Interviewer: The target is 2-oxo-4-hydroxy-4-carboxy-5-ureidoimidazoline decarboxylase from Acidiphilium.

Target sequence: MNAAQTEADALIDRLNRMNRADFIDTLADIYEHSPWVAEQAASLRPFETTEAMAATMQTIVHRASAETQMELLRAHPELGRGGNLTTHSNSEQRYAGFDRLTPDIAETLAALNRAYRAKFGFPFIVAVRGQKDSLAIIAQIERRLANDPDTEAATAIDEVGKIARFRLDRLSQPER

Starting minibinder: MKFSFEKDREFFEKLYKRLFKKLLNEEAEVSEDEIIAFVGLQRFLAKGKPPETEEAREKLFKAIEAVAKQ

Predicted complex (target, then binder):
């Protein structure tokens, strides 16, 4: 048994033993501003594993009404300008046509975020651990802007699930 | 109105720049046709990816025509 599995086993044992209020408080931020997911998961305890709980929470989200899912999506902050947007110097080696159409990366990200919100009705959501490369973010927005609204809502819900899983994994690692 | 990616490139670049500036204005109302035009033009002009199907091409050109009448 490795250290990661031991920490996950300890976490799920603690979550199963908590009173309802403590369980909900502990998991309230797993889904952005959506403690109702934790509220429903509390009623489904005990869970055998953290994986089973994560899958149950994602199922709760999938079974929610379209309006509730949209509220979840809209609760997320917009992926904004990063502090590294000043790295467009020596930019001739980047997507050349892209730089010719815009004066800098920050404005391109702002325009794409605006187009995304206007098309889909929620901010762009992507599950990236420590990803702060604005060019990678721009490429993702460009690809997903081509999706129809129903496809993109489903994609965004999947990204929310990945974010939730990252947050659950962080809970199993004390002091991180 | 009939468009050609080869013959109308300069027109498409001007339209794309107009839409880009409009999107930067948080107070502007942006129509569905403007979004369709912006996304399609961005893919074509920035990525060299014109629409892959006749249906996507017609949808883009219809949106461009509607925006051009404004």
């Amino acid at each position: 048994m490795n250290a990661a599995q031991t920490e996950a086993d300890a976490l799920i044992d603690r979550l199963n033993r908590m009173n309802r209020a403590d369980f909900i408080d502990t998991l309230a931020d797993i889904y952005e501003h959506s403690p109702w997911v934790a509220e429903q998961a509390a009623s489904l305890r005990p869970f055998e594993t953290t994986e089973a709980m994560a899958a149950t929470m994602q199922t709760i989200v999938h079974r929610a009404s379209a309006e509730t899912q949209m509220e979840l999506l809209r609760a997320h902050p917009e992926l904004g300008r990063g502090g590294n947007l000043t790295t467009h110097s020596n930019s001739e080696q980047r997507y050349a046509g892209f730089d010719r159409l815009t004066p800098d990366i920050a404005e391109t990200l702002a325009a794409l975020n605006r187009a995304y919100r206007a098309k889909f009705g929620f901010p762009f959501i992507v599950a990236v651990r420590g990803q702060k490369d604005s060019l990678a973010i721009i490429a993702q927005i460009e690809r997903r802007l081509a999706n129809d609204p129903d496809t993109e809502a489903a994609t965004a819900i999947d990204e929310v699930g990945k974010i939730a899983r990252f947050r659950l994994d962080r809970l199993s690692q004390p002091e991180r | 109105m009939k468009f050609s990616f080869e013959k109308d490139r300069e027109f498409f670049e001007k339209l794309y720049k107009r839409l880009f500036k409009k999107l930067l204005n948080e107070e502007a109302e942006v129509s569905e046709d403007e979004i369709i035009a912006f996304v399609g033009l961005q893919r074509f002009l920035a990525k060299g990816k014109p629409p892959e199907t006749e249906e996507a091409r017609e949808k883009l050109f219809k949106a461009i025509e509607a925006v051009a009448k404004q």

Designer: All structures and effects on binding here are computer predictions, not measurements.

Interviewer: The first design is E26→P, in a binder loop. What does the glutamate touch, and what happens?

Designer: It forms a salt bridge with target R117. With proline, predicted affinity is lower, and the binder has no reliable placement. Proline removes the charge and restricts the backbone, and either could matter.

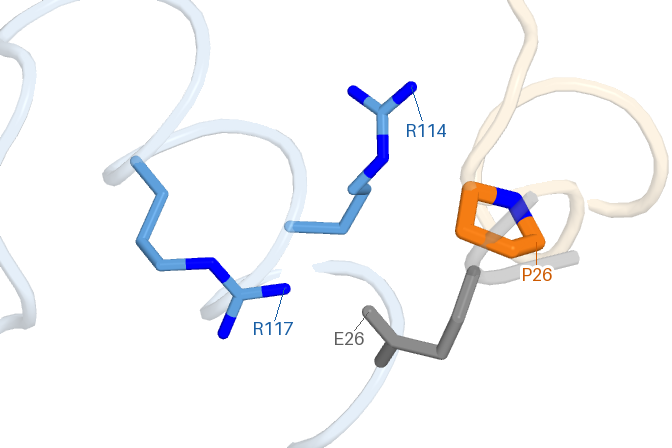
E26→P with target R114 and R117, showing the old side chain in gray, the new one in orange and target residues in blue. Only one of the repeated predictions is pictured each time, with dashes for its possible hydrogen bonds; a bond that most other predictions lack is treated as absent in the text.

Interviewer: What about K22→E, in the binder's first helix?

Designer: The lysine only grazes target R114. The design scores far below the parent sequence, still the starting one, and its position on the target is uncertain. So slight a contact doesn't explain that loss.

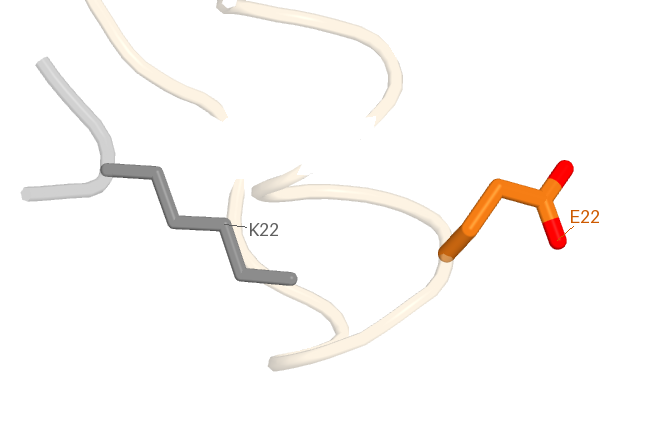
K22→E laid onto the earlier pose, with no target residue near enough to draw.

Interviewer: And I35→V, in the second helix?

Designer: The isoleucine rests against target A118 and K119. Predicted binding is about the same, so isoleucine stays. Valine packs against target A115 instead, and binder E26 gains a salt bridge to target R81. A smaller branched hydrophobic residue seems tolerable here.

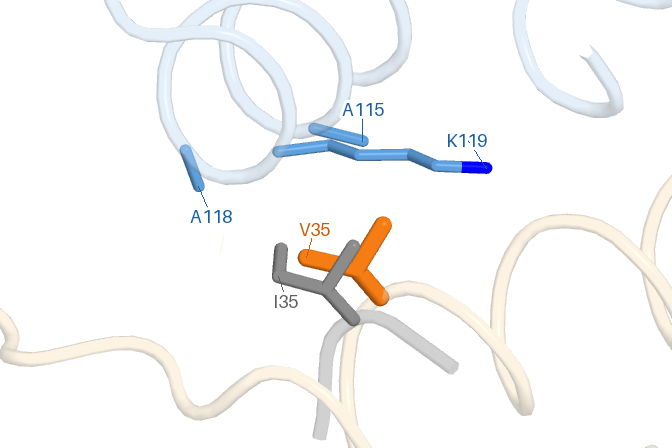
I35→V with target A115, A118 and K119.

Interviewer: Back in the first helix, how does L23→H fare?

Designer: The leucine lies against target A111, R114 and A115, and its backbone hydrogen-bonds to R114. Histidine is a much poorer predicted binder, with no dependable binding arrangement. Alanines on a helix offer a shallow nonpolar surface, which probably suits leucine better than a polar ring.

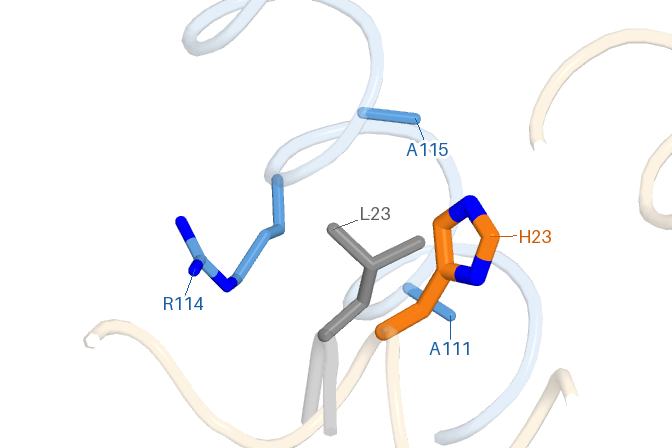
L23→H with target A111, R114 and A115.

Interviewer: R9→P puts a proline in that same helix.

Designer: The arginine has no consistent contact with the target. The design scores level with the parent sequence and isn't kept. Proline makes no steady contact either, though binder F38 picks up target A111. Proline usually disrupts helices, but may be tolerated this early in the chain, away from the interface.

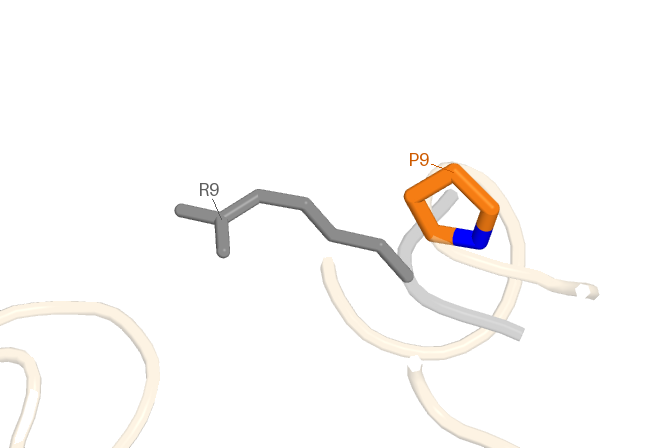
R9→P with the old binder laid onto the new pose and no target residue near enough to draw.

Interviewer: What comes of R43→K, in the second helix?

Designer: The arginine just brushes target E142. Lysine outperforms it in silico and enters the parent sequence. It packs against E142, while binder F38 gains target A111 and binder L24 loses target E107. The charge is unchanged, so the slimmer tip may simply fit better beside the glutamate.

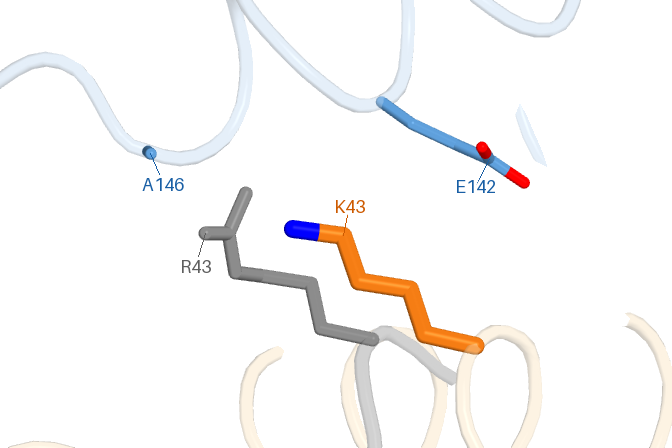
R43→K with target E142 and A146.

Interviewer: Next is E26→A, in the loop.

Designer: In the current parent sequence, the glutamate forms salt bridges with target R114 and R117. Alanine is predicted to impair binding. It hardly reaches R114, and binder F20 loses target P103 while binder A46 and K47 lose target Y95. Both alanine and proline fall short here, which suggests the negative charge itself matters.

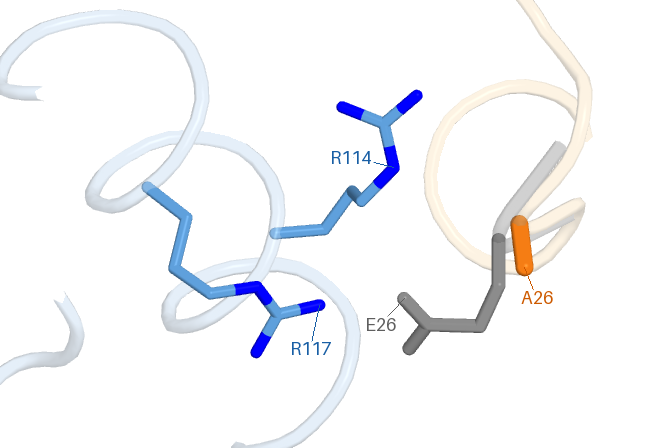
E26→A with target R114 and R117.

Interviewer: And Q42→R, in the second helix?

Designer: The glutamine now makes only glancing contact with target Y95, T108 and E142. Predicted affinity is higher with arginine, which joins K43 in the parent sequence. It forms a salt bridge with E142, the likely source of the gain. Binder L24 regains target E107, while binder F20, F38 and A46 lose target P103, A111 and Y95, respectively.

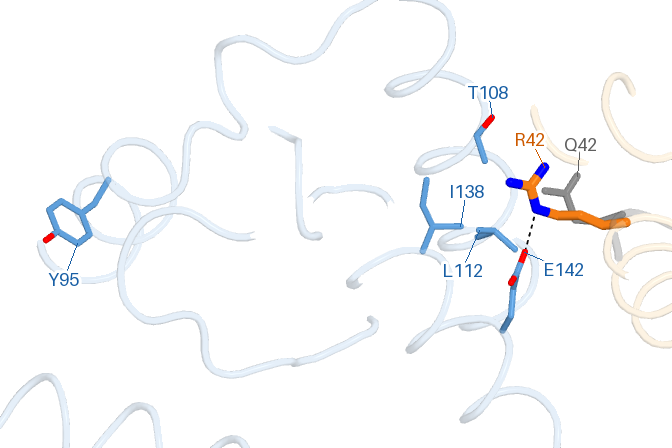
Q42→R with target Y95, T108, L112, I138 and E142.

Interviewer: How about L24→V, at the end of the first helix?

Designer: The leucine covers target E107, A110 and A111. Valine underperforms badly in silico, leaving the complex poorly defined. It is still hydrophobic, but shorter and less suited to helices, so it may fail to reach the surface or may unsettle the helix end.

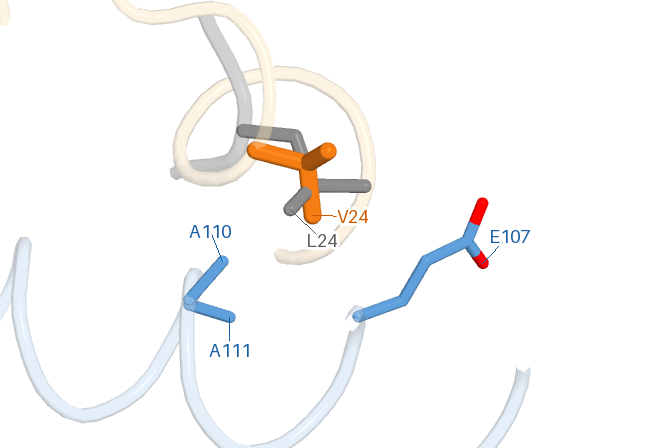
L24→V with target E107, A110 and A111.

Interviewer: Next door, what does L23→K do?

Designer: This leucine still sits against target A111, R114 and A115. The design scores far below the parent sequence, and no convincing placement emerges. Lysine would bring a positive charge near R114, but histidine also fares badly, so losing the nonpolar fit is the likelier shared cause.

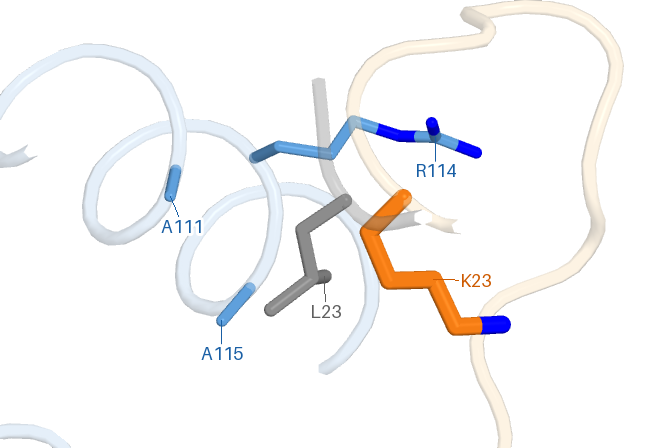
L23→K laid onto the earlier pose, with target A111, R114 and A115.

Interviewer: And T53→S, in a later loop?

Designer: The threonine has no lasting target contact. Predicted affinity is essentially unchanged, and the mutation isn't carried forward. Serine also stays clear of the target, so the missing methyl group probably matters little.

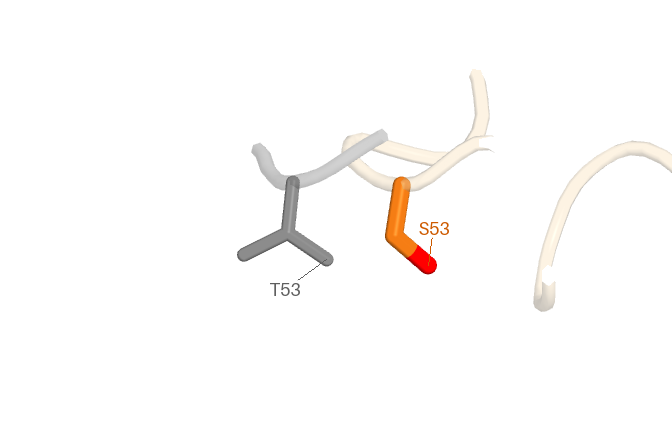
T53→S, with no target residue near enough to draw.

Interviewer: What happens with A46→V, in the second helix?

Designer: The alanine touches target F98 in the starting design, but has no steady contact in the current parent sequence. Valine is a far better predicted binder and is carried forward with R42 and K43. It packs against target F98 and D99. Binder E13 and Y16 also gain contact with target L101, and Y16 hydrogen-bonds to target T102. The extra nonpolar bulk plausibly fills a gap and helps seat this target loop against both helices.

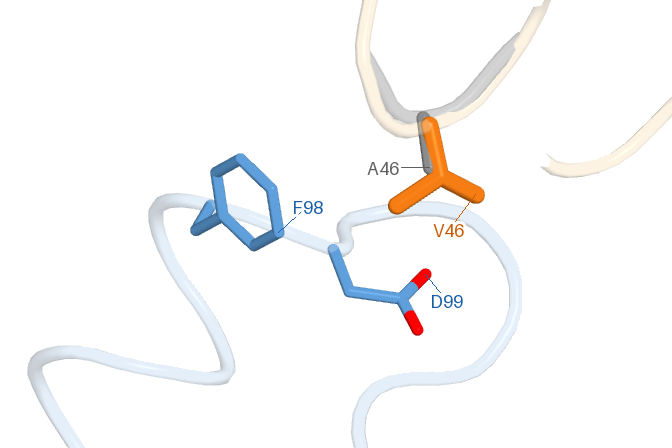
A46→V with target F98 and D99, the old binder laid onto the new pose.

Interviewer: Then comes R42→F.

Designer: The arginine now hydrogen-bonds to target Y95 and forms salt bridges with target D99 and E142. Phenylalanine scores below it. The ring packs against target T108, L112 and E142, and binder K43 gains E142, but binder V46 loses D99. The new packing apparently cannot replace arginine's polar bonds. With glutamine also behind arginine, this site seems to prefer a positive charge.

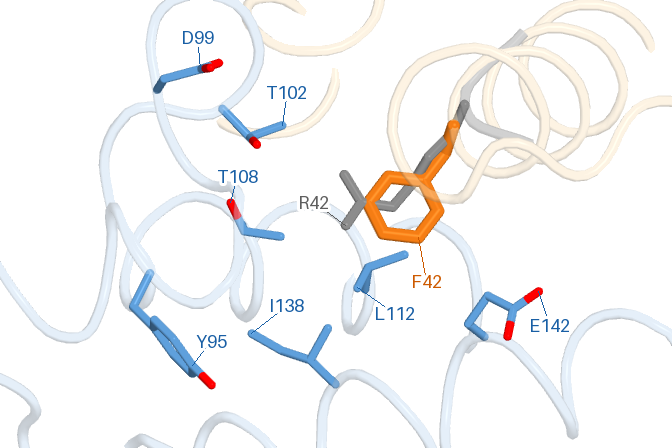
R42→F with target Y95, D99, T102, T108, L112, I138 and E142.

Interviewer: What about V30→T, in the loop between the first two helices?

Designer: The valine only skims target R114. Predicted affinity is much lower with threonine, which skims target A118 instead. Binder I35 gains target A115, but binder E13 and Y16 lose target L101, and Y16's hydrogen bond to target T102 goes. The local contacts don't account for this. Perhaps swapping a methyl for a hydroxyl disturbs the binder's own packing.

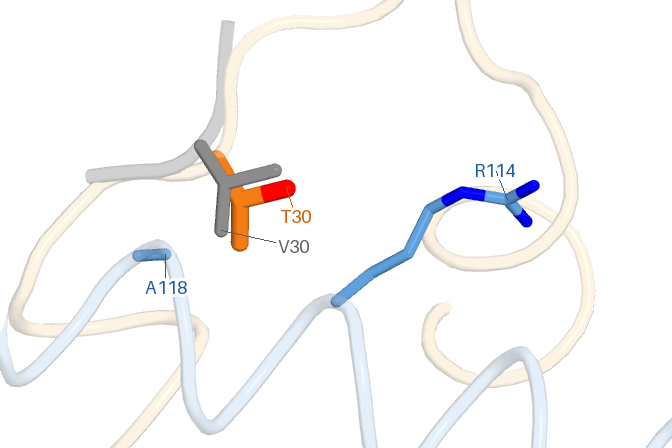
V30→T with target R114 and A118.

Interviewer: And K47→S, in the second helix?

Designer: The lysine lies along target E142 and forms a salt bridge with it. Serine is predicted to impair binding severely. It makes no stable contact, binder R42 loses its bonds to target Y95 and D99, and binder Y16 loses its hydrogen bond to target T102. The long, charged side chain may help hold this whole end in place.

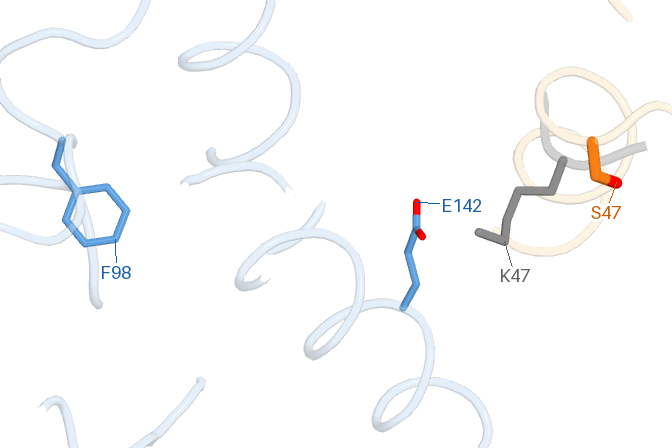
K47→S with target F98 and E142.

Interviewer: How does I35→Q turn out?

Designer: The isoleucine still leans on target A118 and K119. Glutamine is a far poorer predicted binder, without a trustworthy position on the target. Since valine is tolerated in an earlier design, this spot probably needs a nonpolar side chain more than an exact size.

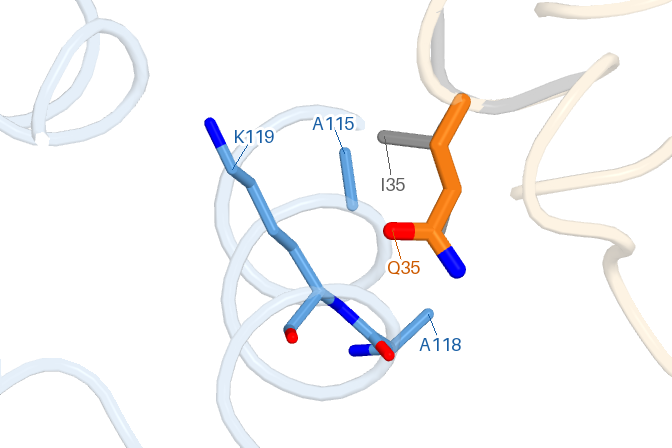
I35→Q laid onto the earlier pose, with target A115, A118 and K119.

Interviewer: And K47→E?

Designer: The lysine, again, packs and pairs with target E142. Glutamate underperforms in silico, though less sharply than serine. It places a negative charge beside E142, and binder Y16 and F20 lose target T102. Meanwhile binder E32 gains a salt bridge to target K119, and binder I35 and F38 gain target A115 and A111, respectively. Those gains may soften the loss, but both replacements point to the value of lysine's pairing with E142.

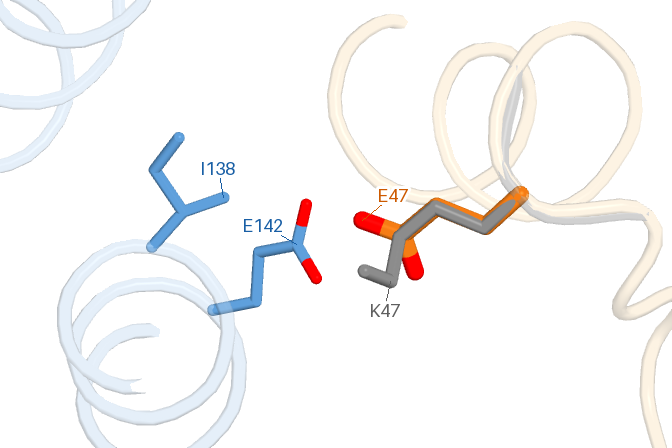
K47→E with target I138 and E142, the old binder laid onto the new pose.

Interviewer: Which design comes out best overall?

Designer: The one carrying Q42→R/R43→K/A46→V. It scores far above the starting design, and its interface is predicted with confidence.

Final sequence: MKFSFEKDREFFEKLYKRLFKKLLNEEAEVSEDEIIAFVGLRKFLVKGKPPETEEAREKLFKAIEAVAKQ

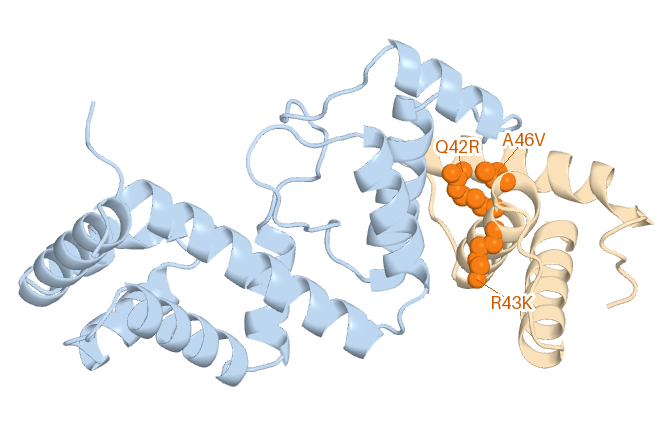
The whole final complex, with the target in pale blue, the binder in pale orange and side chains that differ from the start as orange spheres.

Interviewer: So what does this target want from a binder?

Designer: The predictions favor nonpolar side chains along the target helix running from E107 to K119: leucines at binder 23 and 24, and isoleucine or valine at 35. Binder F20 and F38 pack there too, though neither is varied. Beside them, an acidic residue at binder 26 is favored for pairing with target R117, while the backbone at binder 23, 25 and 28 hydrogen-bonds to target R114.

At the other end, they favor positive charge around target E142 and D99, with arginine at binder 42 and lysines at 43 and 47. Valine at binder 46 suits target F98, while binder Y16 meets target L101 and T102.

They disfavor polar residues at binder 23 and 35, shortening L24, and removing the charge at 26, 42 or 47. Light contact doesn't make a position free to change, either: binder K22 and V30 hardly meet the target, yet glutamate at 22 and threonine at 30 each sharply lower predicted affinity.